# A minibinder for the Thermorudis Holliday junction resolvase

The target is the Holliday junction resolvase from Thermorudis.

Target sequence: MSWKDVERAVARRLGGQRVPVSGRAGQPDVVHPWLAIEVKHRRSLPRWLLSALAQARAAAQPGQLPVAVLHEHGQRYRDALVVLRLADFEEWFGPLGGGDA

Starting binder: SPIEGSFVVLVLDSNGRTWTVTQTSELDDDGRFRVLGQSVRRDGSSSSSSSSADEEDRREAAELARAAAEFLLRLLAARRQ

Backbone model:
């Protein structure tokens, strides 16, 4: 599966529309009514991050949202990163591609 | 009616250590966010974790988890309208 195929699959799952390949610099990868989405594909992700998400998922009971929070020293708490698996995001927030609405 | 949410939050600090915060919170009809319960646990990579630096990191993990939960509950409430 190519990197572009992965980006398209993520875009569809979030319910947005894929931006054409000839999109302008600075445009989001996916057009969405209330999200500005950038999709990055990497050969691998940090093992500690994947492990943290797996631990959160394993510990979560029904109705609990598993979340990872990344905070860099000196960063304001409001600037910390909130990281979710795409499937968990969709389960709580539903289909997000509002399209023409 | 209040909206309740339960979260398992993995907080990764700048030293690469992880904290597991389990939190139950509510957002009431007045828009007030309240923590109903919270537990904070360092994940088992450390053999000694009772320093004053660890206490500060524990408090930070709790605050970060609270902020993330509040954001997510407010987002969920907005989506339900």

Every structure and every change in binding described here comes from computation, not from experiment.

## The binder's helix and first strand

Variant 1 makes one swap, p.Leu64Phe, in the starting binder, which serves as the reference until a variant outperforms it. Leu64 lies in the binder's helix, against the target's Val69, His71 and Tyr77. The variant is predicted to bind worse, and the starting binder remains the reference. No reliable pose emerges, so the new contacts are unknown, but a rigid aromatic ring may fit poorly where a branched leucine sits.

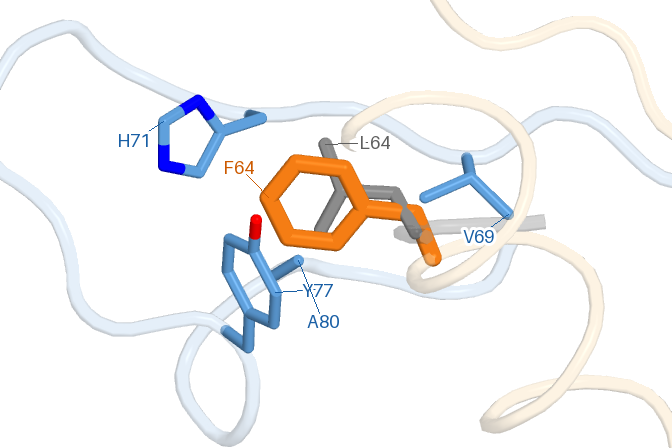
The swap p.Leu64Phe beside target Val69, His71 and Tyr77, with the old side chain in gray, the new one in orange and target residues in blue. These views use one predicted model apiece and draw its polar contacts as dashes; a bond that most other predictions lack is treated as absent in the text.

Variant 2 combines p.Val8Tyr, p.Val11Leu and p.Glu63Arg. In the binder's first strand, Val8 rests against target Ala56, Ala59, Ala60 and Gln64, and its backbone hydrogen-bonds to Leu65 and Val67. Val11 grazes target Val69, while Glu63 of the helix contacts target Tyr77. Predicted binding is worse, and the placement is uncertain. Tyrosine could be too large for the alanine-lined site, although the other swaps may contribute.

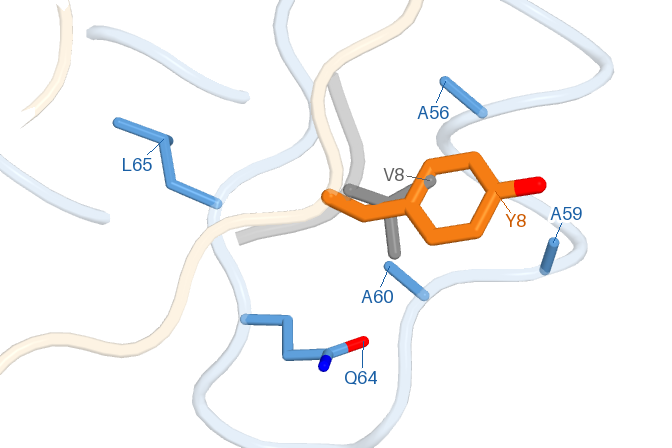
The swap p.Val8Tyr near target Ala56, Ala59, Ala60 and Gln64.

Variant 3 carries p.Phe7Tyr, p.Leu12His and p.Leu72Thr. Binder Phe7 touches target Leu65 and Trp92. Leu12 meets target Trp48 and Ala52 and pairs its backbone with Val69, and Leu72 reaches from the helix to target Phe93. This combination is predicted to bind far worse, with no dependable pose. Each swap brings a polar group to a hydrophobic contact, where it may be buried without a partner, but their effects cannot be separated.

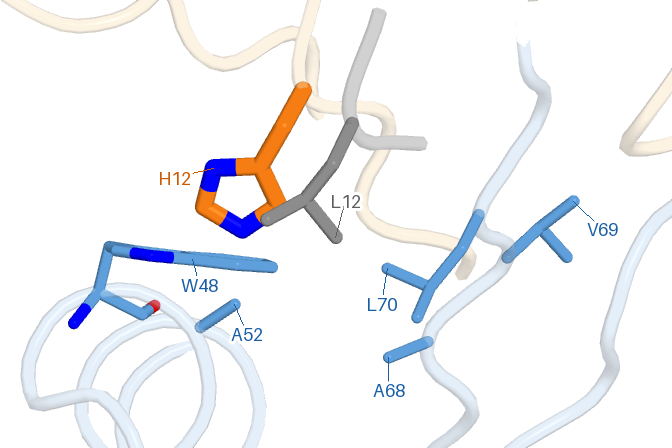
The swap p.Leu12His, overlaid on the reference's pose, near target Trp48, Ala52 and Val69.

Variant 4 introduces p.Leu10Ala, p.Asp13Lys and p.Ala68Leu. Binder Leu10 lies against target Ala52, Gln55 and Ala56, with backbone hydrogen bonds to Val67 and Val69. Asp13, further along the strand, has no consistent contact, and Ala68 of the helix just brushes target Val69 and Val82. The prediction is for worse binding, without a settled arrangement. Alanine might leave a gap at position 10, or leucine might crowd position 68.

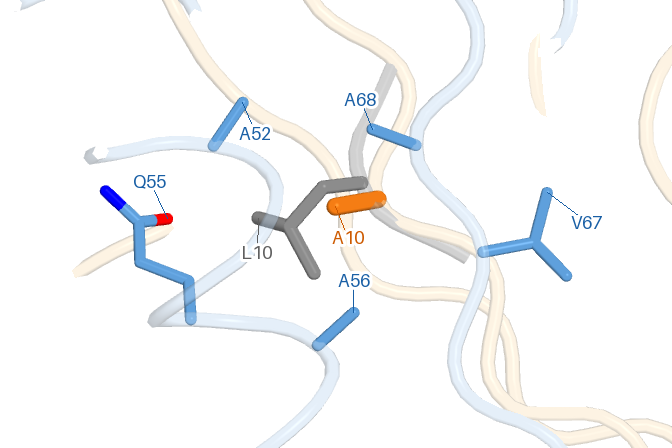
The swap p.Leu10Ala near target Ala52, Gln55 and Ala56.

Variant 5 joins p.Val8Thr, p.Leu12Glu and p.Ala68Glu. These binder positions face, respectively, the target's alanine patch, its Trp48 and Ala52, and its Val69 and Val82. Binding is expected to be far worse, and the complex cannot be modelled with confidence. A hydroxyl and two carboxylates are costly to strip of water, which plausibly counts against them at these largely nonpolar sites.

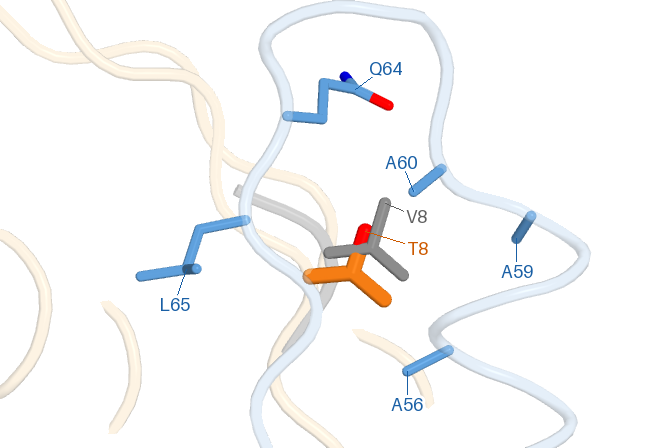
The swap p.Val8Thr, overlaid on the reference's pose, near target Ala56, Ala59 and Ala60.

Variant 6 consists of p.Val8Met, p.Ser14Tyr and p.Leu64Ser. Binder Val8 occupies the alanine patch, Ser14 skims target His73 from a loop, and Leu64 covers target Val69, His71 and Tyr77. The variant is predicted to bind far worse and has no trustworthy pose. Serine would give up much of the hydrophobic surface at position 64, and methionine favors strands less than valine does. Either could matter, as could the tyrosine.

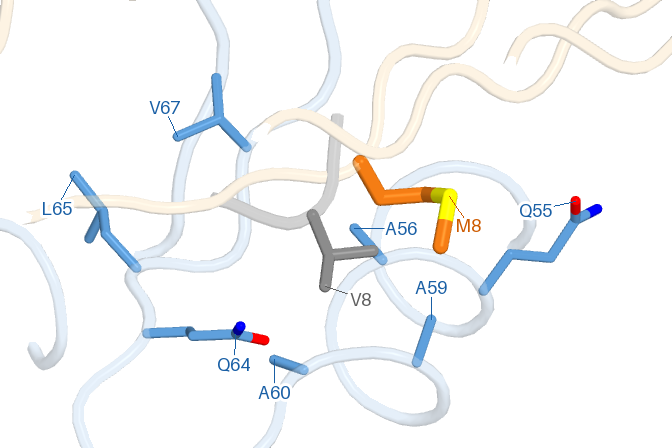
The swap p.Val8Met near target Ala56, Ala59, Ala60 and Gln64.

Variant 7 tests p.Phe7Pro, replacing the binder ring that contacts target Leu65 and Trp92. Computed binding is worse, the pose is unresolved, and the reference is unchanged. Proline removes the aromatic surface and lacks a backbone NH, so it probably also distorts the strand between Ser6 and Val8, both of which pair with the target.

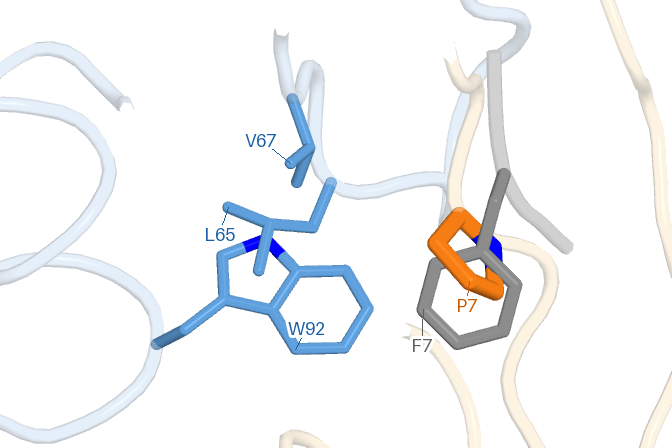
The swap p.Phe7Pro near target Leu65, Val67 and Trp92.

## The helix from Tyr77 to Trp34 of the target

Variant 8 brings together p.Ser14Gly, p.Glu60Ser and p.Leu76Arg. Binder Ser14 lightly touches target His73, while in the helix Glu60 contacts target Tyr77 and Leu76 contacts target Trp92. The variant is predicted to bind better and becomes the reference, carrying all three swaps forward.

Ser60 keeps the Tyr77 contact and adds a hydrogen bond to it. Arg76 lies against target Trp92 and Phe93 and hydrogen-bonds to the Trp92 backbone. Gly14 grazes target His71 and His73, and binder Val9 gains contact with target Val67. Arginine may suit this site because its long stem can cover aromatic rings while its tip reaches a carbonyl, but no swap can be credited individually.

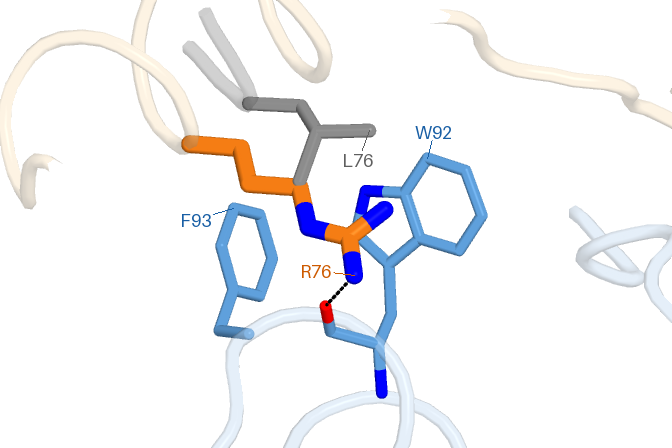
The swap p.Leu76Arg beside target Trp92 and Phe93.

Variant 9 applies p.Ala68Leu alone, where the binder's methyl group only brushes target Val69 and Val82. Predicted binding is far worse, with no reliable pose, and the swap is dropped. A light contact need not mean spare room: alanine probably lets the helix sit close to the target's strands.

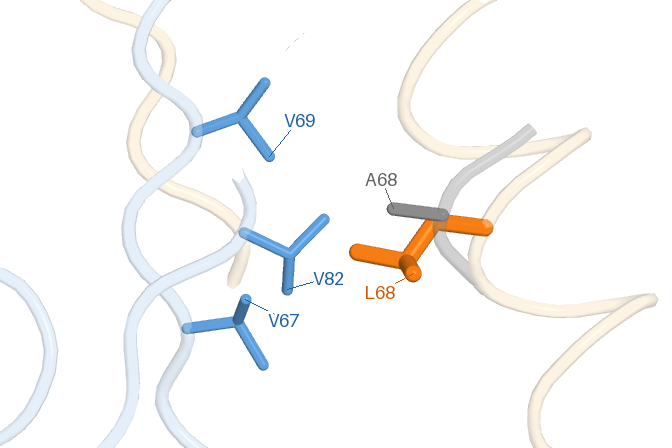
The swap p.Ala68Leu near target Val67, Val69 and Val82.

Variant 10 contains p.Ser6Val, p.Leu72Met and p.Arg79Trp. Binder Ser6 contacts target Gln64 and pairs its backbone with Leu65, and Leu72 meets target Phe93. Arg79, near the helix's end, lies against target Trp34 and Leu96 and hydrogen-bonds to the Pro95 backbone. This set is expected to bind far worse, and its placement is unclear. Tryptophan may be unable to reproduce arginine's reach, though the loss could arise at any of the three sites.

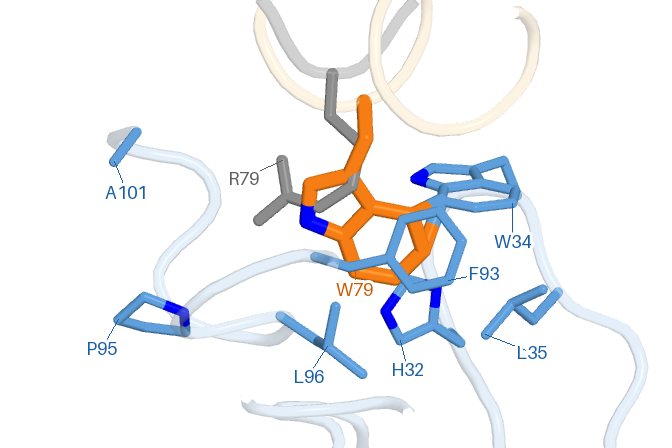
The swap p.Arg79Trp near target Trp34, Pro95 and Leu96.

## The paired strand and its adjoining loop

Variant 11 makes the swap p.Leu10Val. In the reference, binder Leu10 touches target Ala52 and Gln55 and pairs its backbone with Val67 and Val69. The variant is predicted to bind better and takes over as the reference. Val10 keeps those interactions and also meets target Ala56, although binder Leu12 loses target Ala52 and binder Leu72 loses target Phe93. Valine's branching at the beta carbon favors strands, and it may fit this site more snugly than leucine while offering more surface than alanine.

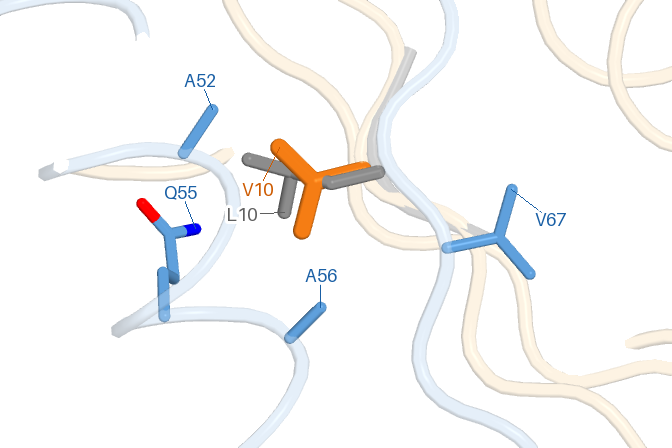
The swap p.Leu10Val beside target Ala52, Gln55 and Ala56.

Variant 12 introduces p.Asp13Leu at the end of the same strand, where the binder's aspartate now grazes target His71. Modelled binding is better, so this variant is the new reference. Leu13 touches His71 just as lightly, and the contacts do not explain the gain. One possibility is that leucine supports the strand better than aspartate, a poor strand former.

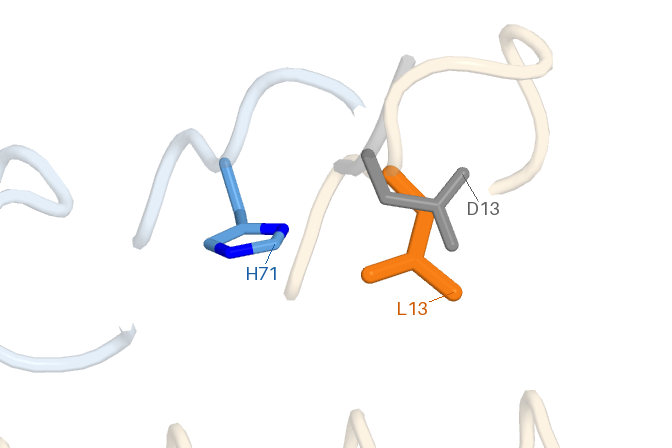
The swap p.Asp13Leu near target His71.

Variant 13 combines p.Leu13Gln, p.Gly14Tyr and p.Arg80Phe. Binder Leu13 skims target His71, Gly14 now shares a backbone hydrogen bond with that histidine, and Arg80 of the helix has no lasting contact. The variant is predicted to bind far worse and is set aside.

Gln13 still skims His71, while Tyr14 rests on target His73 without the backbone bond to His71. Phe80 brushes target Phe93 and Gly94. Binder Pro2 gains contact with target Trp92, and Ser6 loses a hydrogen bond to target Gln64. The added contacts may not repay the shortened backbone pairing, but no swap is isolated.

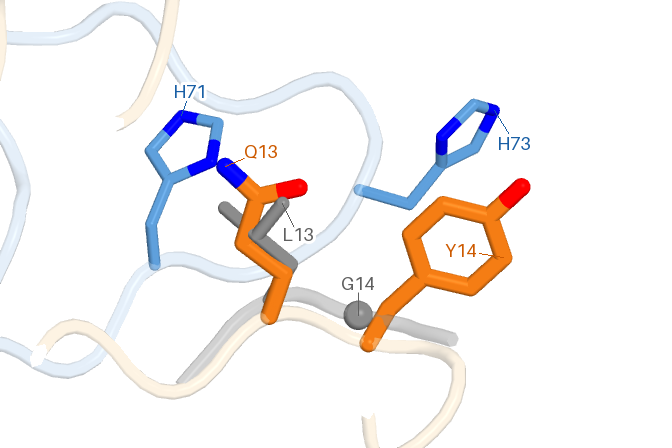
The swaps p.Gly14Tyr and p.Leu13Gln near target His71 and His73.

Variant 14 tests p.Ser6Lys. Binder Ser6 touches and hydrogen-bonds to target Gln64, and its backbone pairs with Leu65. Predicted binding is about the same, so the reference keeps serine. Lys6 retains the Gln64 contact and the pairing but lacks the hydrogen bond to Gln64, which suggests that this bond contributes little.

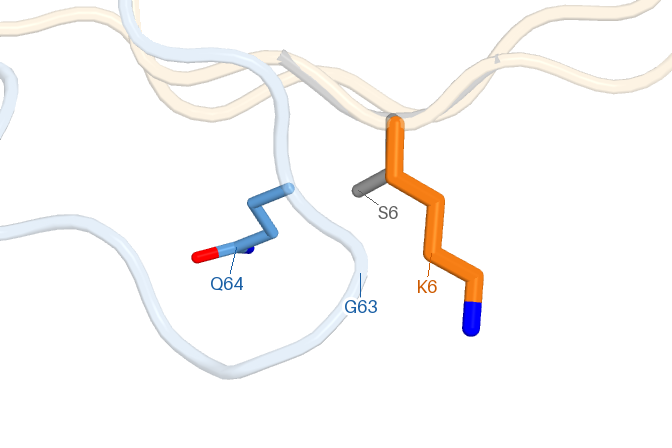
The swap p.Ser6Lys near target Gly63 and Gln64.

## The edge of the sheet and the helix face

Variant 15 carries p.Thr22Asp, p.Asp43Asn and p.Leu72Lys. Binder Thr22, in the second strand, grazes target Gln64, and Asp43, in a loop, grazes target Gln55. Leu72 now lies against target Trp92 and hydrogen-bonds to it through its own backbone. Binding is expected to be far worse, with no dependable pose. A charge at the hydrophobic Trp92 contact is a plausible cause, though aspartate could also unsettle the second strand.

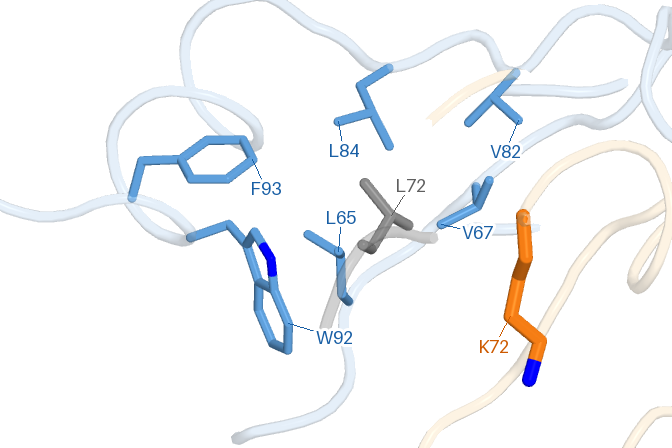
The swap p.Leu72Lys, overlaid on the reference's pose, near target Leu65, Trp92 and Phe93.

Variant 16 joins p.Val8Ile and p.Thr18Leu to p.Leu72Lys. Binder Val8 fills the target's alanine patch, Thr18 of the second strand brushes target Gln55, and Leu72 contacts target Trp92. This variant is predicted to bind far worse, and its position on the target is uncertain. Sharing Lys72 with variant 15 adds to the suspicion on that swap, but isoleucine might also crowd position 8.

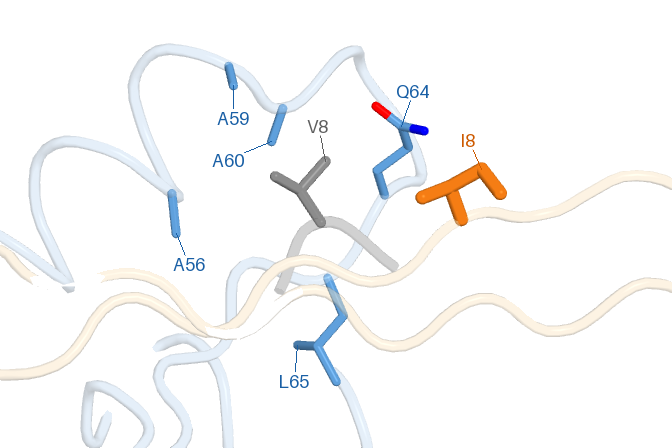
The swap p.Val8Ile, overlaid on the reference's pose, near target Ala56, Ala59 and Ala60.

Variant 17 makes the swap p.Ala68Ile, at the binder's light contact with target Val69 and Val82. The prediction is for far worse binding, and alanine stays. Ile68 makes fuller contact with both valines, and binder Leu13 settles against target His71, so lost contacts are not the explanation. As with leucine, the extra bulk probably strains the fit of the helix.

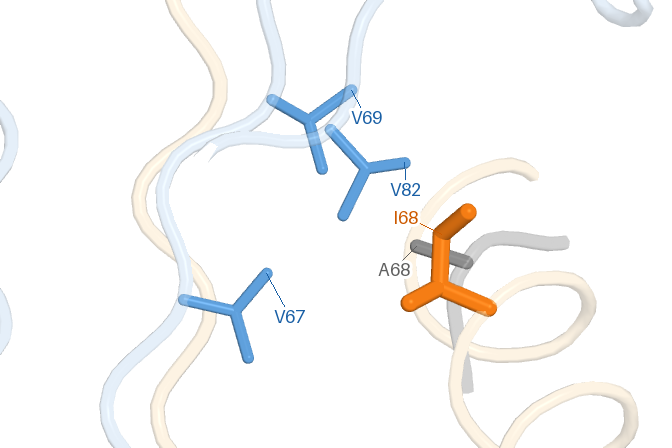
The swap p.Ala68Ile beside target Val67, Val69 and Val82.

Variant 18 introduces p.Glu63Gln, where the binder's glutamate lies against target Tyr77. Computed binding is essentially unchanged, and the swap is not kept. Gln63 preserves the contact and adds a hydrogen bond to Tyr77, which may do little more than replace a bond to water.

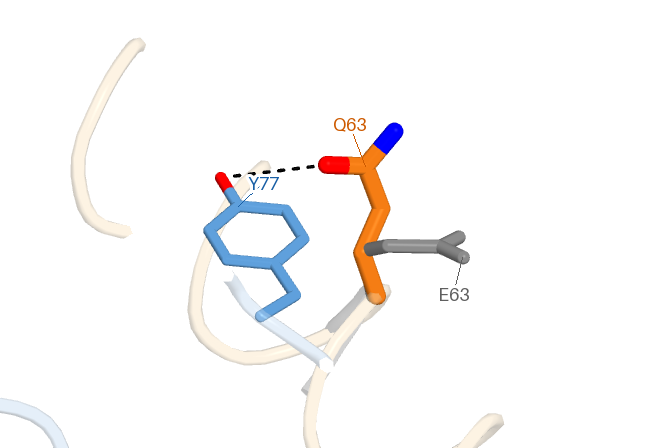
The swap p.Glu63Gln beside target Tyr77.

## The whole interface

The best design is variant 12, which differs from the start by p.Leu10Val, p.Asp13Leu, p.Ser14Gly, p.Glu60Ser and p.Leu76Arg. It is predicted to bind far better than the starting binder, and its interface is modelled with confidence.

Final binder: SPIEGSFVVVVLLGNGRTWTVTQTSELDDDGRFRVLGQSVRRDGSSSSSSSSADEEDRRSAAELARAAAEFLLRLRAARRQ

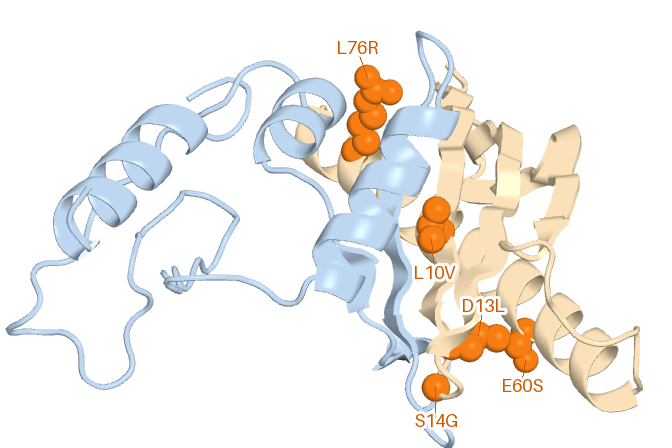
The whole final complex, with the target in pale blue, the binder in pale orange and the side chains that differ from the start as orange spheres.

The predictions favor a binder strand whose backbone, at positions 6, 8, 10, 12 and 14, pairs with target Leu65, Val67, Val69 and His71. Compact valines at 8 and 10 face the target's alanine-rich helix, and larger hydrophobic residues at 7 and 12 meet target Trp92 and Trp48. Leucine is preferred to aspartate at 13, and glycine accompanies the pairing at 14.

On the binder's helix, the favored pattern is alanine at 68, leucine at 64 against target Val69, His71 and Tyr77, and leucines at 72, 73 and 75 against target Trp92, Phe93 and Trp34. Polar residues suit the margins, with Ser60 at target Tyr77, Arg76 at Trp92 and Arg79 at Trp34. Positions 6 and 63 tolerate lysine and glutamine, respectively.

The clearest features to avoid are bulk at 68, phenylalanine at 64 and proline at 7. Polar or charged residues at 8, 12 and 72 also look unfavorable, although that evidence comes only from combined swaps. Throughout, the predictions appear to reward a close fit and intact backbone pairing more than added contacts.